The target was a PqqD family protein from Streptomyces, or possibly one domain of it. The site in question joined a stretch of strand to neighbouring helices and loops. The binder was a nanobody, numbered here sequentially rather than by an antibody scheme.

Target: MSGTQQNVHTSVPTRRLDARVRNVRGQMMVAGPTQAFELSETAAFIWKQIDGSNTVAQIGRLLASEYEVDEQTAVEDTAEVIAELAASSVITLA

Starting nanobody: QVQLQESGGGLVQAGGSLRLSCTASGRTYRILAVGWFRQAPGKEREFVATVIWSTGSTDYADSVKGRFTISRDNAKNTVYLQMNSLKPEDTAVYYCAADGSISGISTDSFKYWGQGTQVTVSS

In silico complex, binder last:
């Protein structure tokens, strides 16, 4: 897995220790170092699967099952959400 | 790839009603919000109404508040615009649009657009 190909899908996201999570009026709010934002329902589902153990691909397969879409599409969409969360400094990728 | 298809436009007399429909297909779980916009000849496109896909929360332009109602049928992936008490100034091409920011973090603008449906209100 490692060292022979680059594959963001095998990366394991981890929530940052300083990220704060609240539910406000049924919406998940996540606070990073400079801003807080509301996650979409789909992004909230993905966030709940970020446990420091699931790969991006594994989270994508859970999304595919939840919304009944093909796995490759769901994994790609999951990677998009993960990239946005990482850019917002609320998760790290290892 | 979200596809949007409008229907329900037509000719109606002032004071009348129409219901527009917008059906979404494709990766609909990417949709954050759906809105209606309109453009009259020689004018800029303007916001009419929006509904948040997940919560059903709505917002309206002042010019239509109290006359138009936006709603969503989750089972059909369809958004409706009920237009009552129509006036000649409501004459426009009406567009359905979707905000496709899957995360909700970078909400900025409506990315996916339908082809538009003509509404003509005669006096």
């Amino acid at each position: 897995m490692s060292g022979t190909q680059q594959n963001v899908h095998t990366s394991v996201p981890t929530r940052r220790l300083d990220a704060r999570v609240r539910n406000v009026r049924g919406q998940m709010m996540v606070a990073g170092p400079t801003q807080a934002f509301e996650l979409s329902e789909t992004a909230a589902f993905i966030w709940k699967q970020i446990d420091g153990s699931n790969t991006v691909a594994q989270i994508g397969r859970l999304l595919a099952s939840e919304y009944e879409v093909d796995e490759q599409t769901a994994v790609e969409d999951t990677a998009e959400v993960i990239a946005e969360l990482a850019a917002s400094s609320v998760i790290t990728l290892a | 790839q979200v596809q949007l298809q409008e229907s329900g436009g037509g000719l109606v007399q002032a004071g009348g009603s129409l219901r527009l429909s917008c059906t979404a297909s494709g990766r609909t779980y990417r949709i954050l919000a759906v809105g209606w916009f309109r453009q009259a000849p020689g004018k800029e496109r303007e916001f009419v109404a929006t509904v948040i896909w997940s919560t059903g929360s709505t917002d309206y332009a002042d010019s239509v508040k109290g006359r138009f109602t936006i709603s969503r049928d989750n089972a059909k992936n369809t958004v409706y615009l009920q237009m009552n008490s129509l006036k000649p100034e409501d004459t426009a091409v009406y567009y359905c649009a979707a905000d496709g920011s899957i995360s909700g973090i970078s909400t900025d603008s409506f990315k996916y657009w339908g082809q538009g449906t003509q509404v003509t209100v005669s006096s």

Every structure and outcome that follows was computed, and none was tested at the bench. The starting nanobody, our first incumbent, had no reliable placement on the target.

## Candidate 1

We began in the binder's CDR3 with I102→V and S103→P, where neither original residue had known contacts. With these swaps, predicted binding weakened. The placement stayed uncertain, leaving no contacts to explain why.

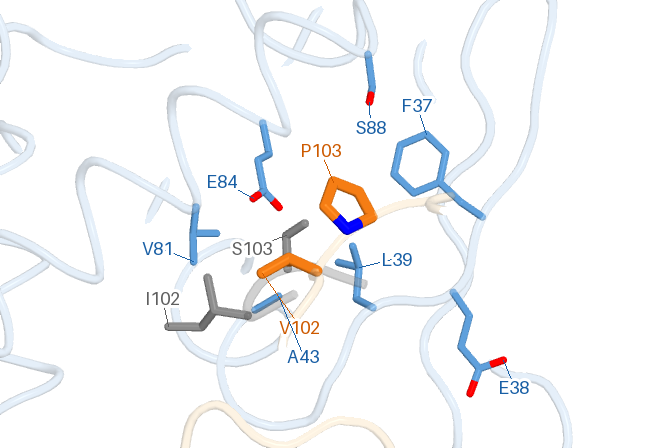
I102→V and S103→P near target F37, E38 and E84, with old side chains gray, new ones orange and target residues blue. Here and below, any dashes link polar atoms that lie close in one sampled model; the text follows the consensus of the predictions, so the two can differ.

## Candidate 2

Next came Y29→L in CDR1 and S103→N, again with no established contacts. For the binder carrying them, modelled association was less favorable than the incumbent's. No clear binding mode emerged.

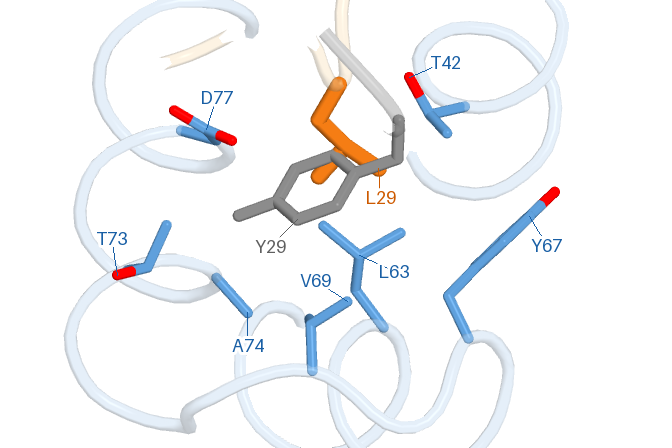
Y29→L beside target T42, L63, Y67 and D77.

## Candidate 3

Y29→R and R30→N moved a positive charge one place along CDR1, whose partners were unknown. The prediction was a step back from the incumbent. The complex remained too uncertain to interpret.

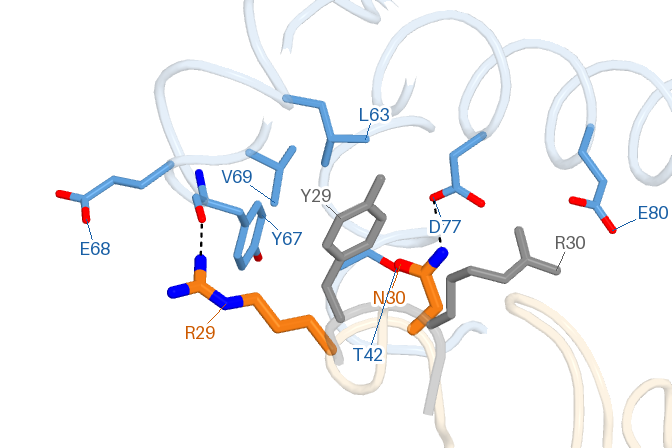
Y29→R and R30→N near target Y67, D77 and E80.

## Candidate 4

S103→Y put an aromatic ring in place of a small serine with no assigned partner. Relative to the incumbent, computed binding deteriorated. The added bulk brought no definite docking.

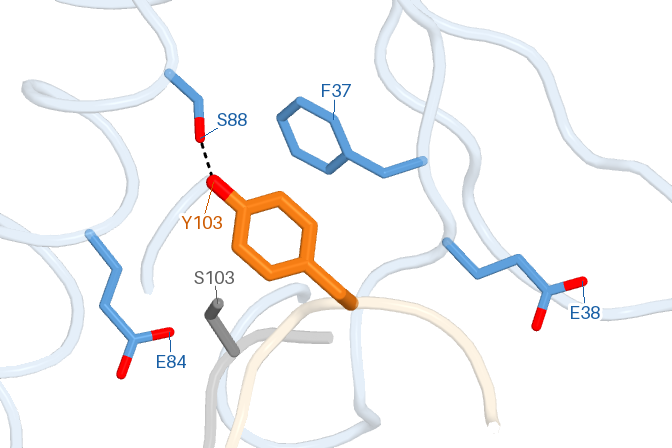
S103→Y near target F37, E38 and E84.

## Candidate 5

I102→T and S103→N made the same unplaced stretch of CDR3 more polar. With this pair, expected binding fell. Again, no trustworthy structure offered a reason.

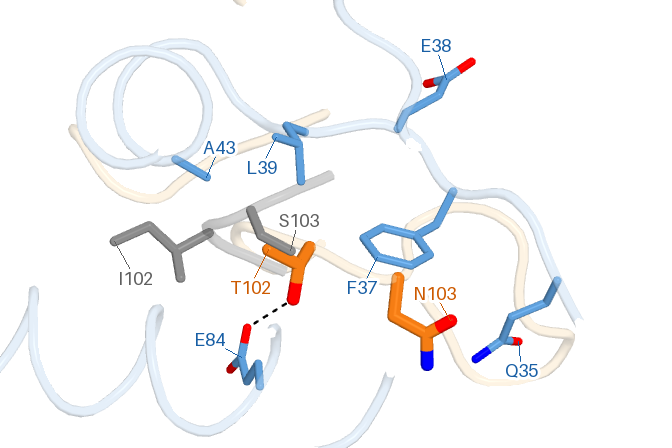
I102→T and S103→N near target F37, E38 and L39.

## Candidate 6

G104→D added an acidic side chain at a CDR3 glycine with no known contacts. For this binder, predicted association was favored over the incumbent's, and it took over.

Now there was a credible complex. D104 lay against target F37, while the binder's backbone at S101, S103 and I105 hydrogen-bonded to the target's at S40, E38 and A36, much as neighbouring strands pair. Replacing a flexible glycine may have steadied the loop in that shape.

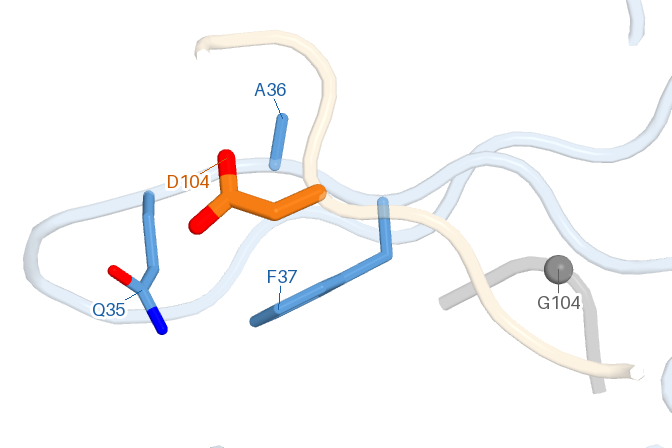
G104→D beside target Q35, A36 and F37.

## Candidate 7

On that background came Y29→S and I105→T. The binder's Y29 had nestled among target T42, L63, Y67, V69 and D77, hydrogen-bonding to D77 and, through its backbone, to T42. I105 had rested on target M29, A36 and F37.

The prediction was a large step back, and the defined complex vanished. Both swaps removed hydrophobic surface, so either could have been responsible.

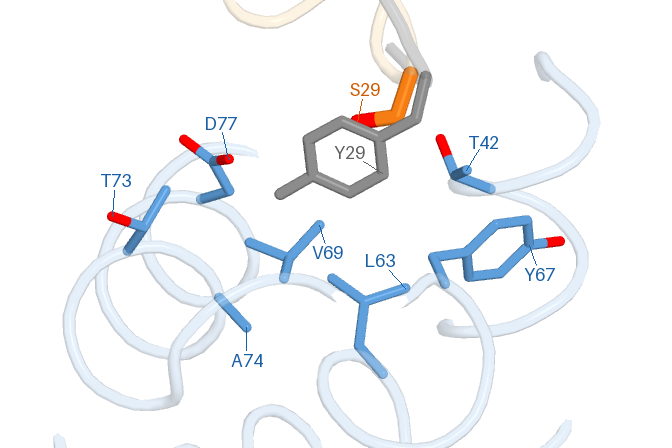
Y29→S among target T42, L63, Y67 and D77.

## Candidate 8

Y29→S was paired with S103→D, changing the pocket tyrosine and the serine whose backbone bonded to target E38. Against the incumbent, modelled binding deteriorated sharply, with no dependable placement. Serine probably left the pocket unfilled, and aspartate may also have been repelled by E38.

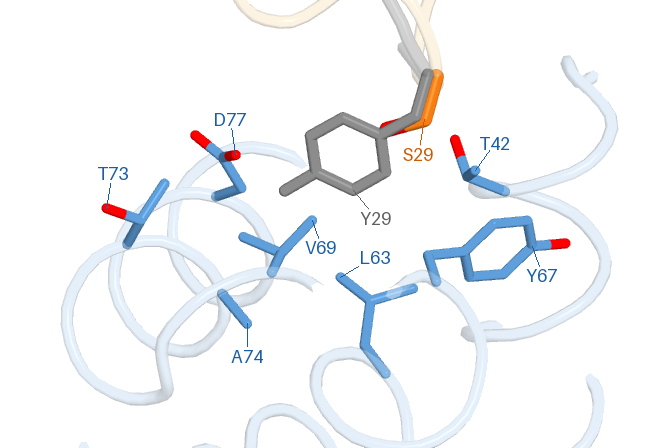
Y29→S near target L63, V69 and D77.

## Candidate 9

Y29→F removed the hydroxyl from the ring beside target D77, and I105→T shortened the side chain on target M29 and F37. With both, predicted binding weakened greatly, and the docking became uncertain. Keeping a ring at 29 was not enough in this pairing.

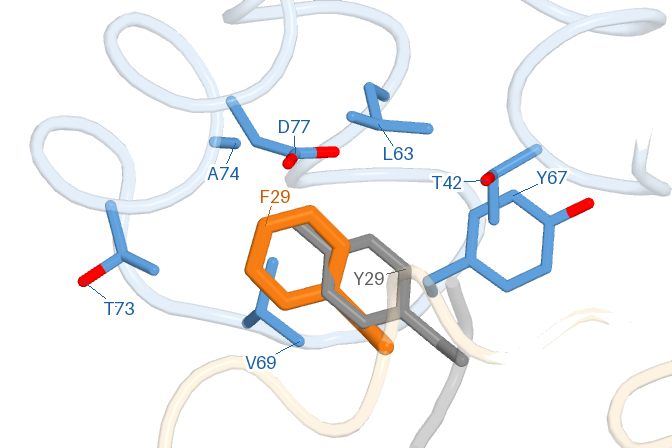
Y29→F among target L63, Y67 and D77.

## Candidate 10

Here Y29→F, in the same pocket, accompanied I31→M, at a CDR1 residue that only grazed target S40. For this binder, computed association was less favorable than the incumbent's. Its position was unresolved, and the two effects could not be separated.

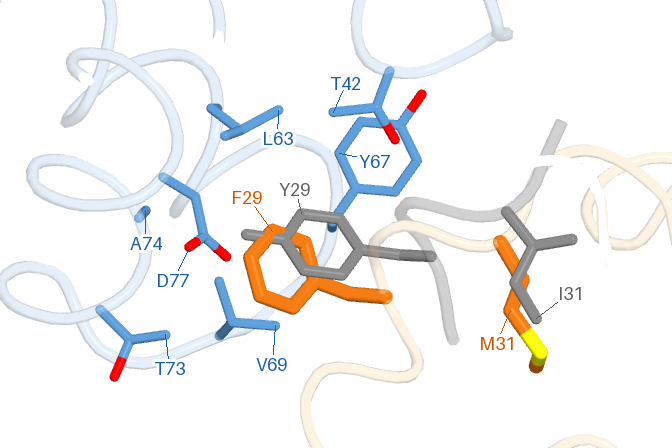
Y29→F and I31→M, with target T42, Y67 and D77.

## Candidate 11

Y29→E alone replaced the ring lying against target L63, Y67 and V69 with an acid. The prediction was a major regression, without a settled complex. A carboxylate probably suited neither those hydrophobic walls nor the target's negative D77.

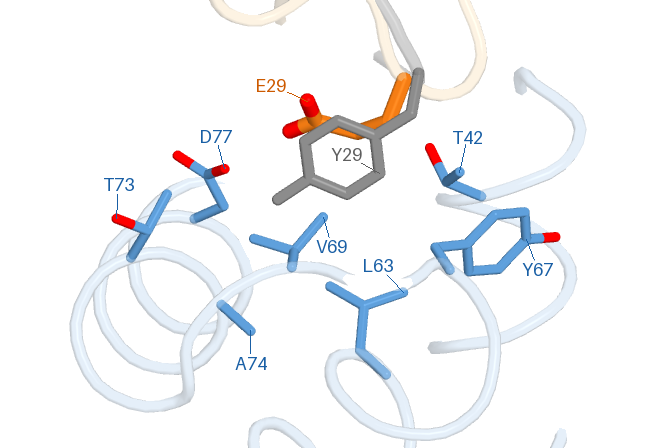
Y29→E among target L63, Y67, V69 and D77.

## Candidate 12

S101→N and I105→N changed both ends of the paired CDR3 segment, which had bonded to target S40 and A36. Relative to the incumbent, expected binding declined, and the placement was lost. Asparagine could in principle keep backbone bonds, but was probably a poor substitute for isoleucine against target M29 and F37. Neither swap was tested alone.

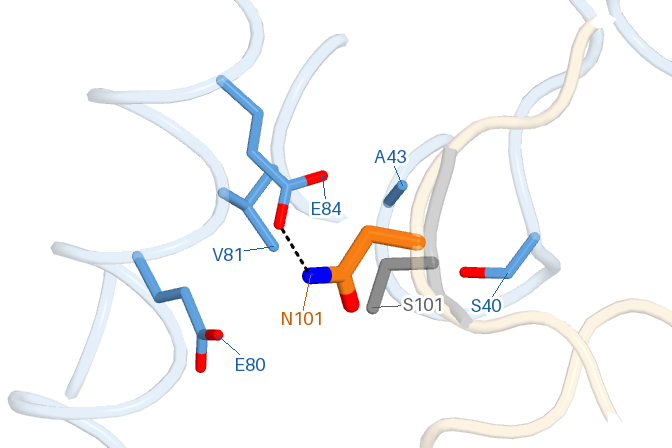
S101→N near target S40, A43 and E84.

## Candidate 13

Y29→F now came by itself, deleting only the hydroxyl of the tyrosine that hydrogen-bonded to target D77. With that swap, predicted binding weakened greatly, and no firm arrangement survived. This suggested that the hydroxyl's bond helped anchor the ring. Why the loss was milder alongside I31→M remained unexplained.

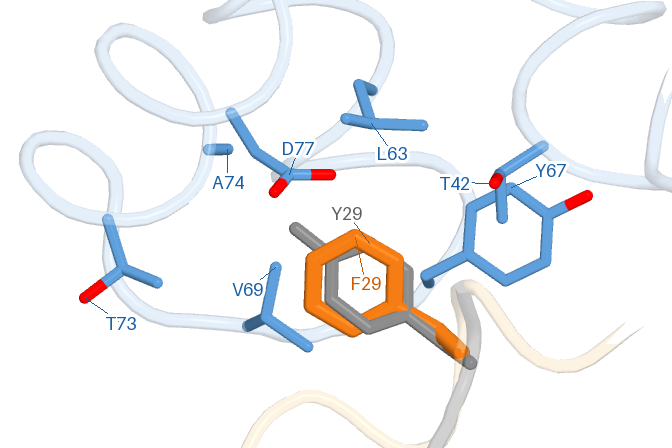
Y29→F beside target T42, Y67 and D77.

## Candidate 14

L32→G removed a CDR1 side chain that leaned on target E38 and S40. For this binder, modelled association was about level with the incumbent's, which stayed in place.

The glycine just brushed S40, a hydrogen bond from the binder's S101 to S40 disappeared, and the binder's D99 came near the like-charged target E38. The leucine's packing was apparently dispensable.

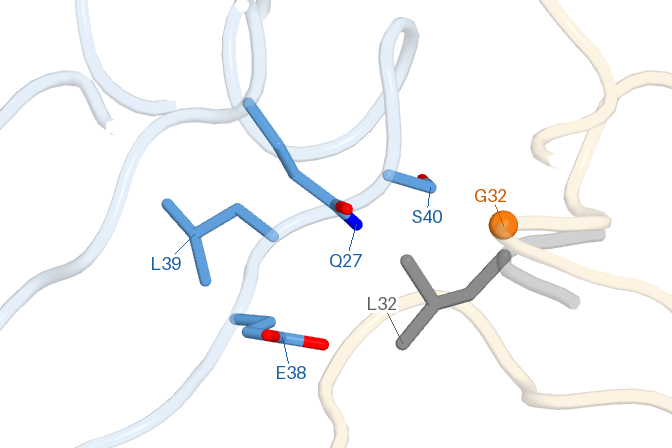
L32→G near target E38, L39 and S40.

## Candidate 15

L32→P changed that same neighbour of target E38 and S40, while I52→V trimmed a CDR2 residue in faint contact with target Q27. The prediction was a steep regression, with no reliable docking. Since glycine had been tolerated at 32, proline's backbone constraint seemed a likelier cause than lost packing, though I52→V may have contributed.

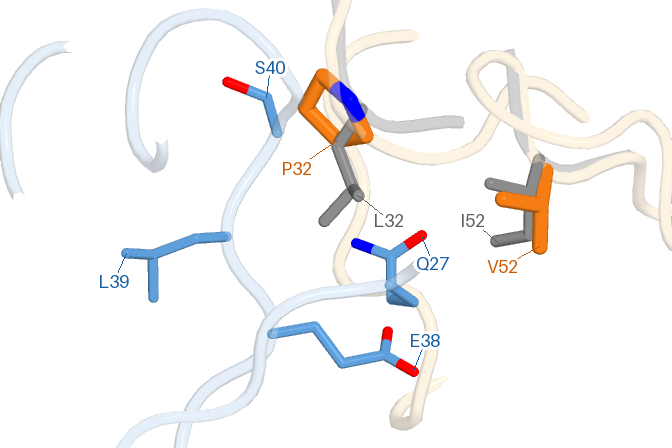
L32→P and I52→V near target Q27, E38 and S40.

## Candidate 16

T55→S altered a CDR2 residue skimming target R25, G26 and Q27, and G100→R enlarged a CDR3 residue with no consistent target contact. Against the incumbent, computed binding worsened, and the complex lost definition. Those sparse contacts did not explain the result.

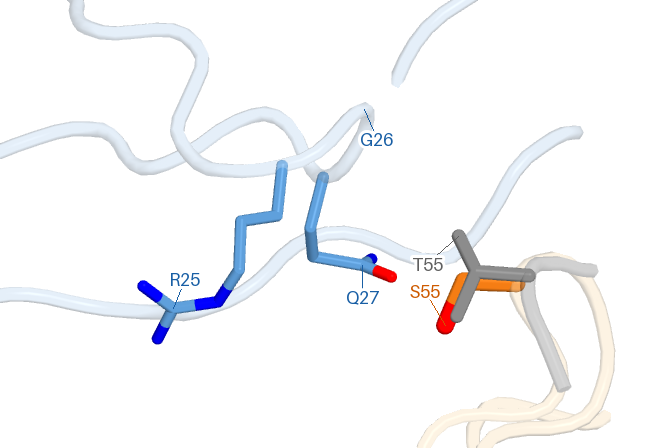
T55→S beside target R25, G26 and Q27.

## Candidate 17

G100→L changed that same noncontacting glycine, and I102→V shortened a side chain seated against target F37, E84 and L85. With these swaps, predicted binding improved greatly, making this the incumbent.

V102 kept the same neighbours, and L100 still had no lasting target contact. The binder's L32 gained packing against target L39, while S101 lost one hydrogen bond to S40 but kept its backbone pairing. These small shifts hardly explained the gain, although leucine may have stiffened the loop. Neither swap could take sole credit, and I102→V had earlier lost in a different pairing and background.

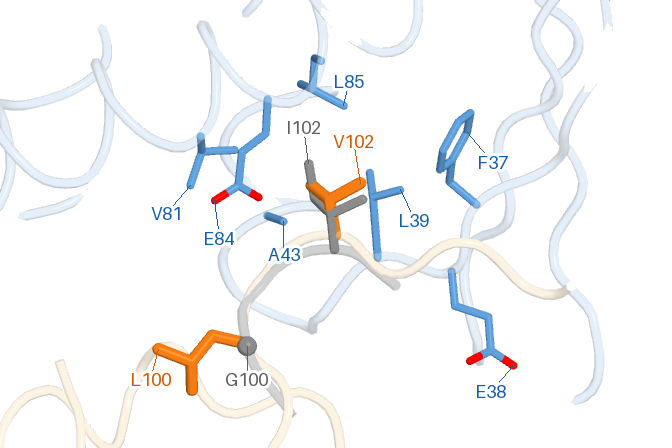
G100→L and I102→V near target F37, E84 and L85.

## What the predictions favored

The best design overall carried G100→L, I102→V and G104→D. Its modelled interface was confident, and its predicted binding was far better than the start's.

Final nanobody: QVQLQESGGGLVQAGGSLRLSCTASGRTYRILAVGWFRQAPGKEREFVATVIWSTGSTDYADSVKGRFTISRDNAKNTVYLQMNSLKPEDTAVYYCAADLSVSDISTDSFKYWGQGTQVTVSS

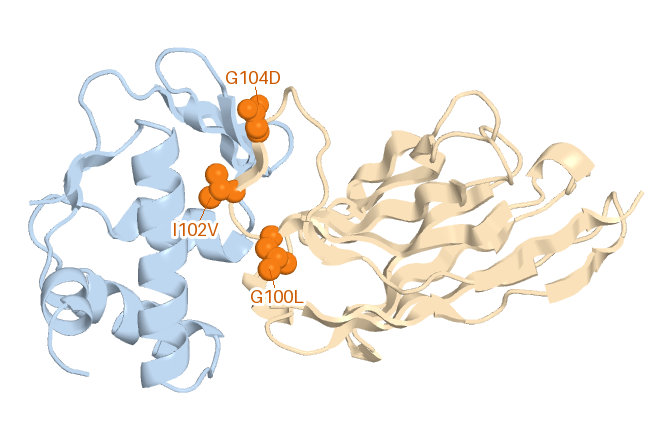
The final complex, with the target pale blue, the binder pale orange and side chains differing from the start as orange spheres.

The predictions favored a CDR3 running along the target's strand, with backbone bonds from binder S101, S103 and I105 to target S40, E38 and A36. Hydrophobic side chains at 102 and 105 covered target F37, reaching L85 and M29 respectively. Aspartate beat glycine at 104, and in the final model it also hydrogen-bonded to target Q35. Leucine at 100 was favored together with valine at 102.

In CDR1, the predictions favored tyrosine at 29, with its ring against target L63, Y67 and V69 and its hydroxyl available to D77. Binder R27 formed a salt bridge with target D77, and R30 with D77, E80 and E84. Positive charge thus appeared to suit this acidic helix, though neither arginine was tested alone.

Above all, the predictions argued against replacing Y29, even with phenylalanine. More tentatively, since these swaps came in pairs, they discouraged polar side chains at 105, proline at 32 and arginine at 100.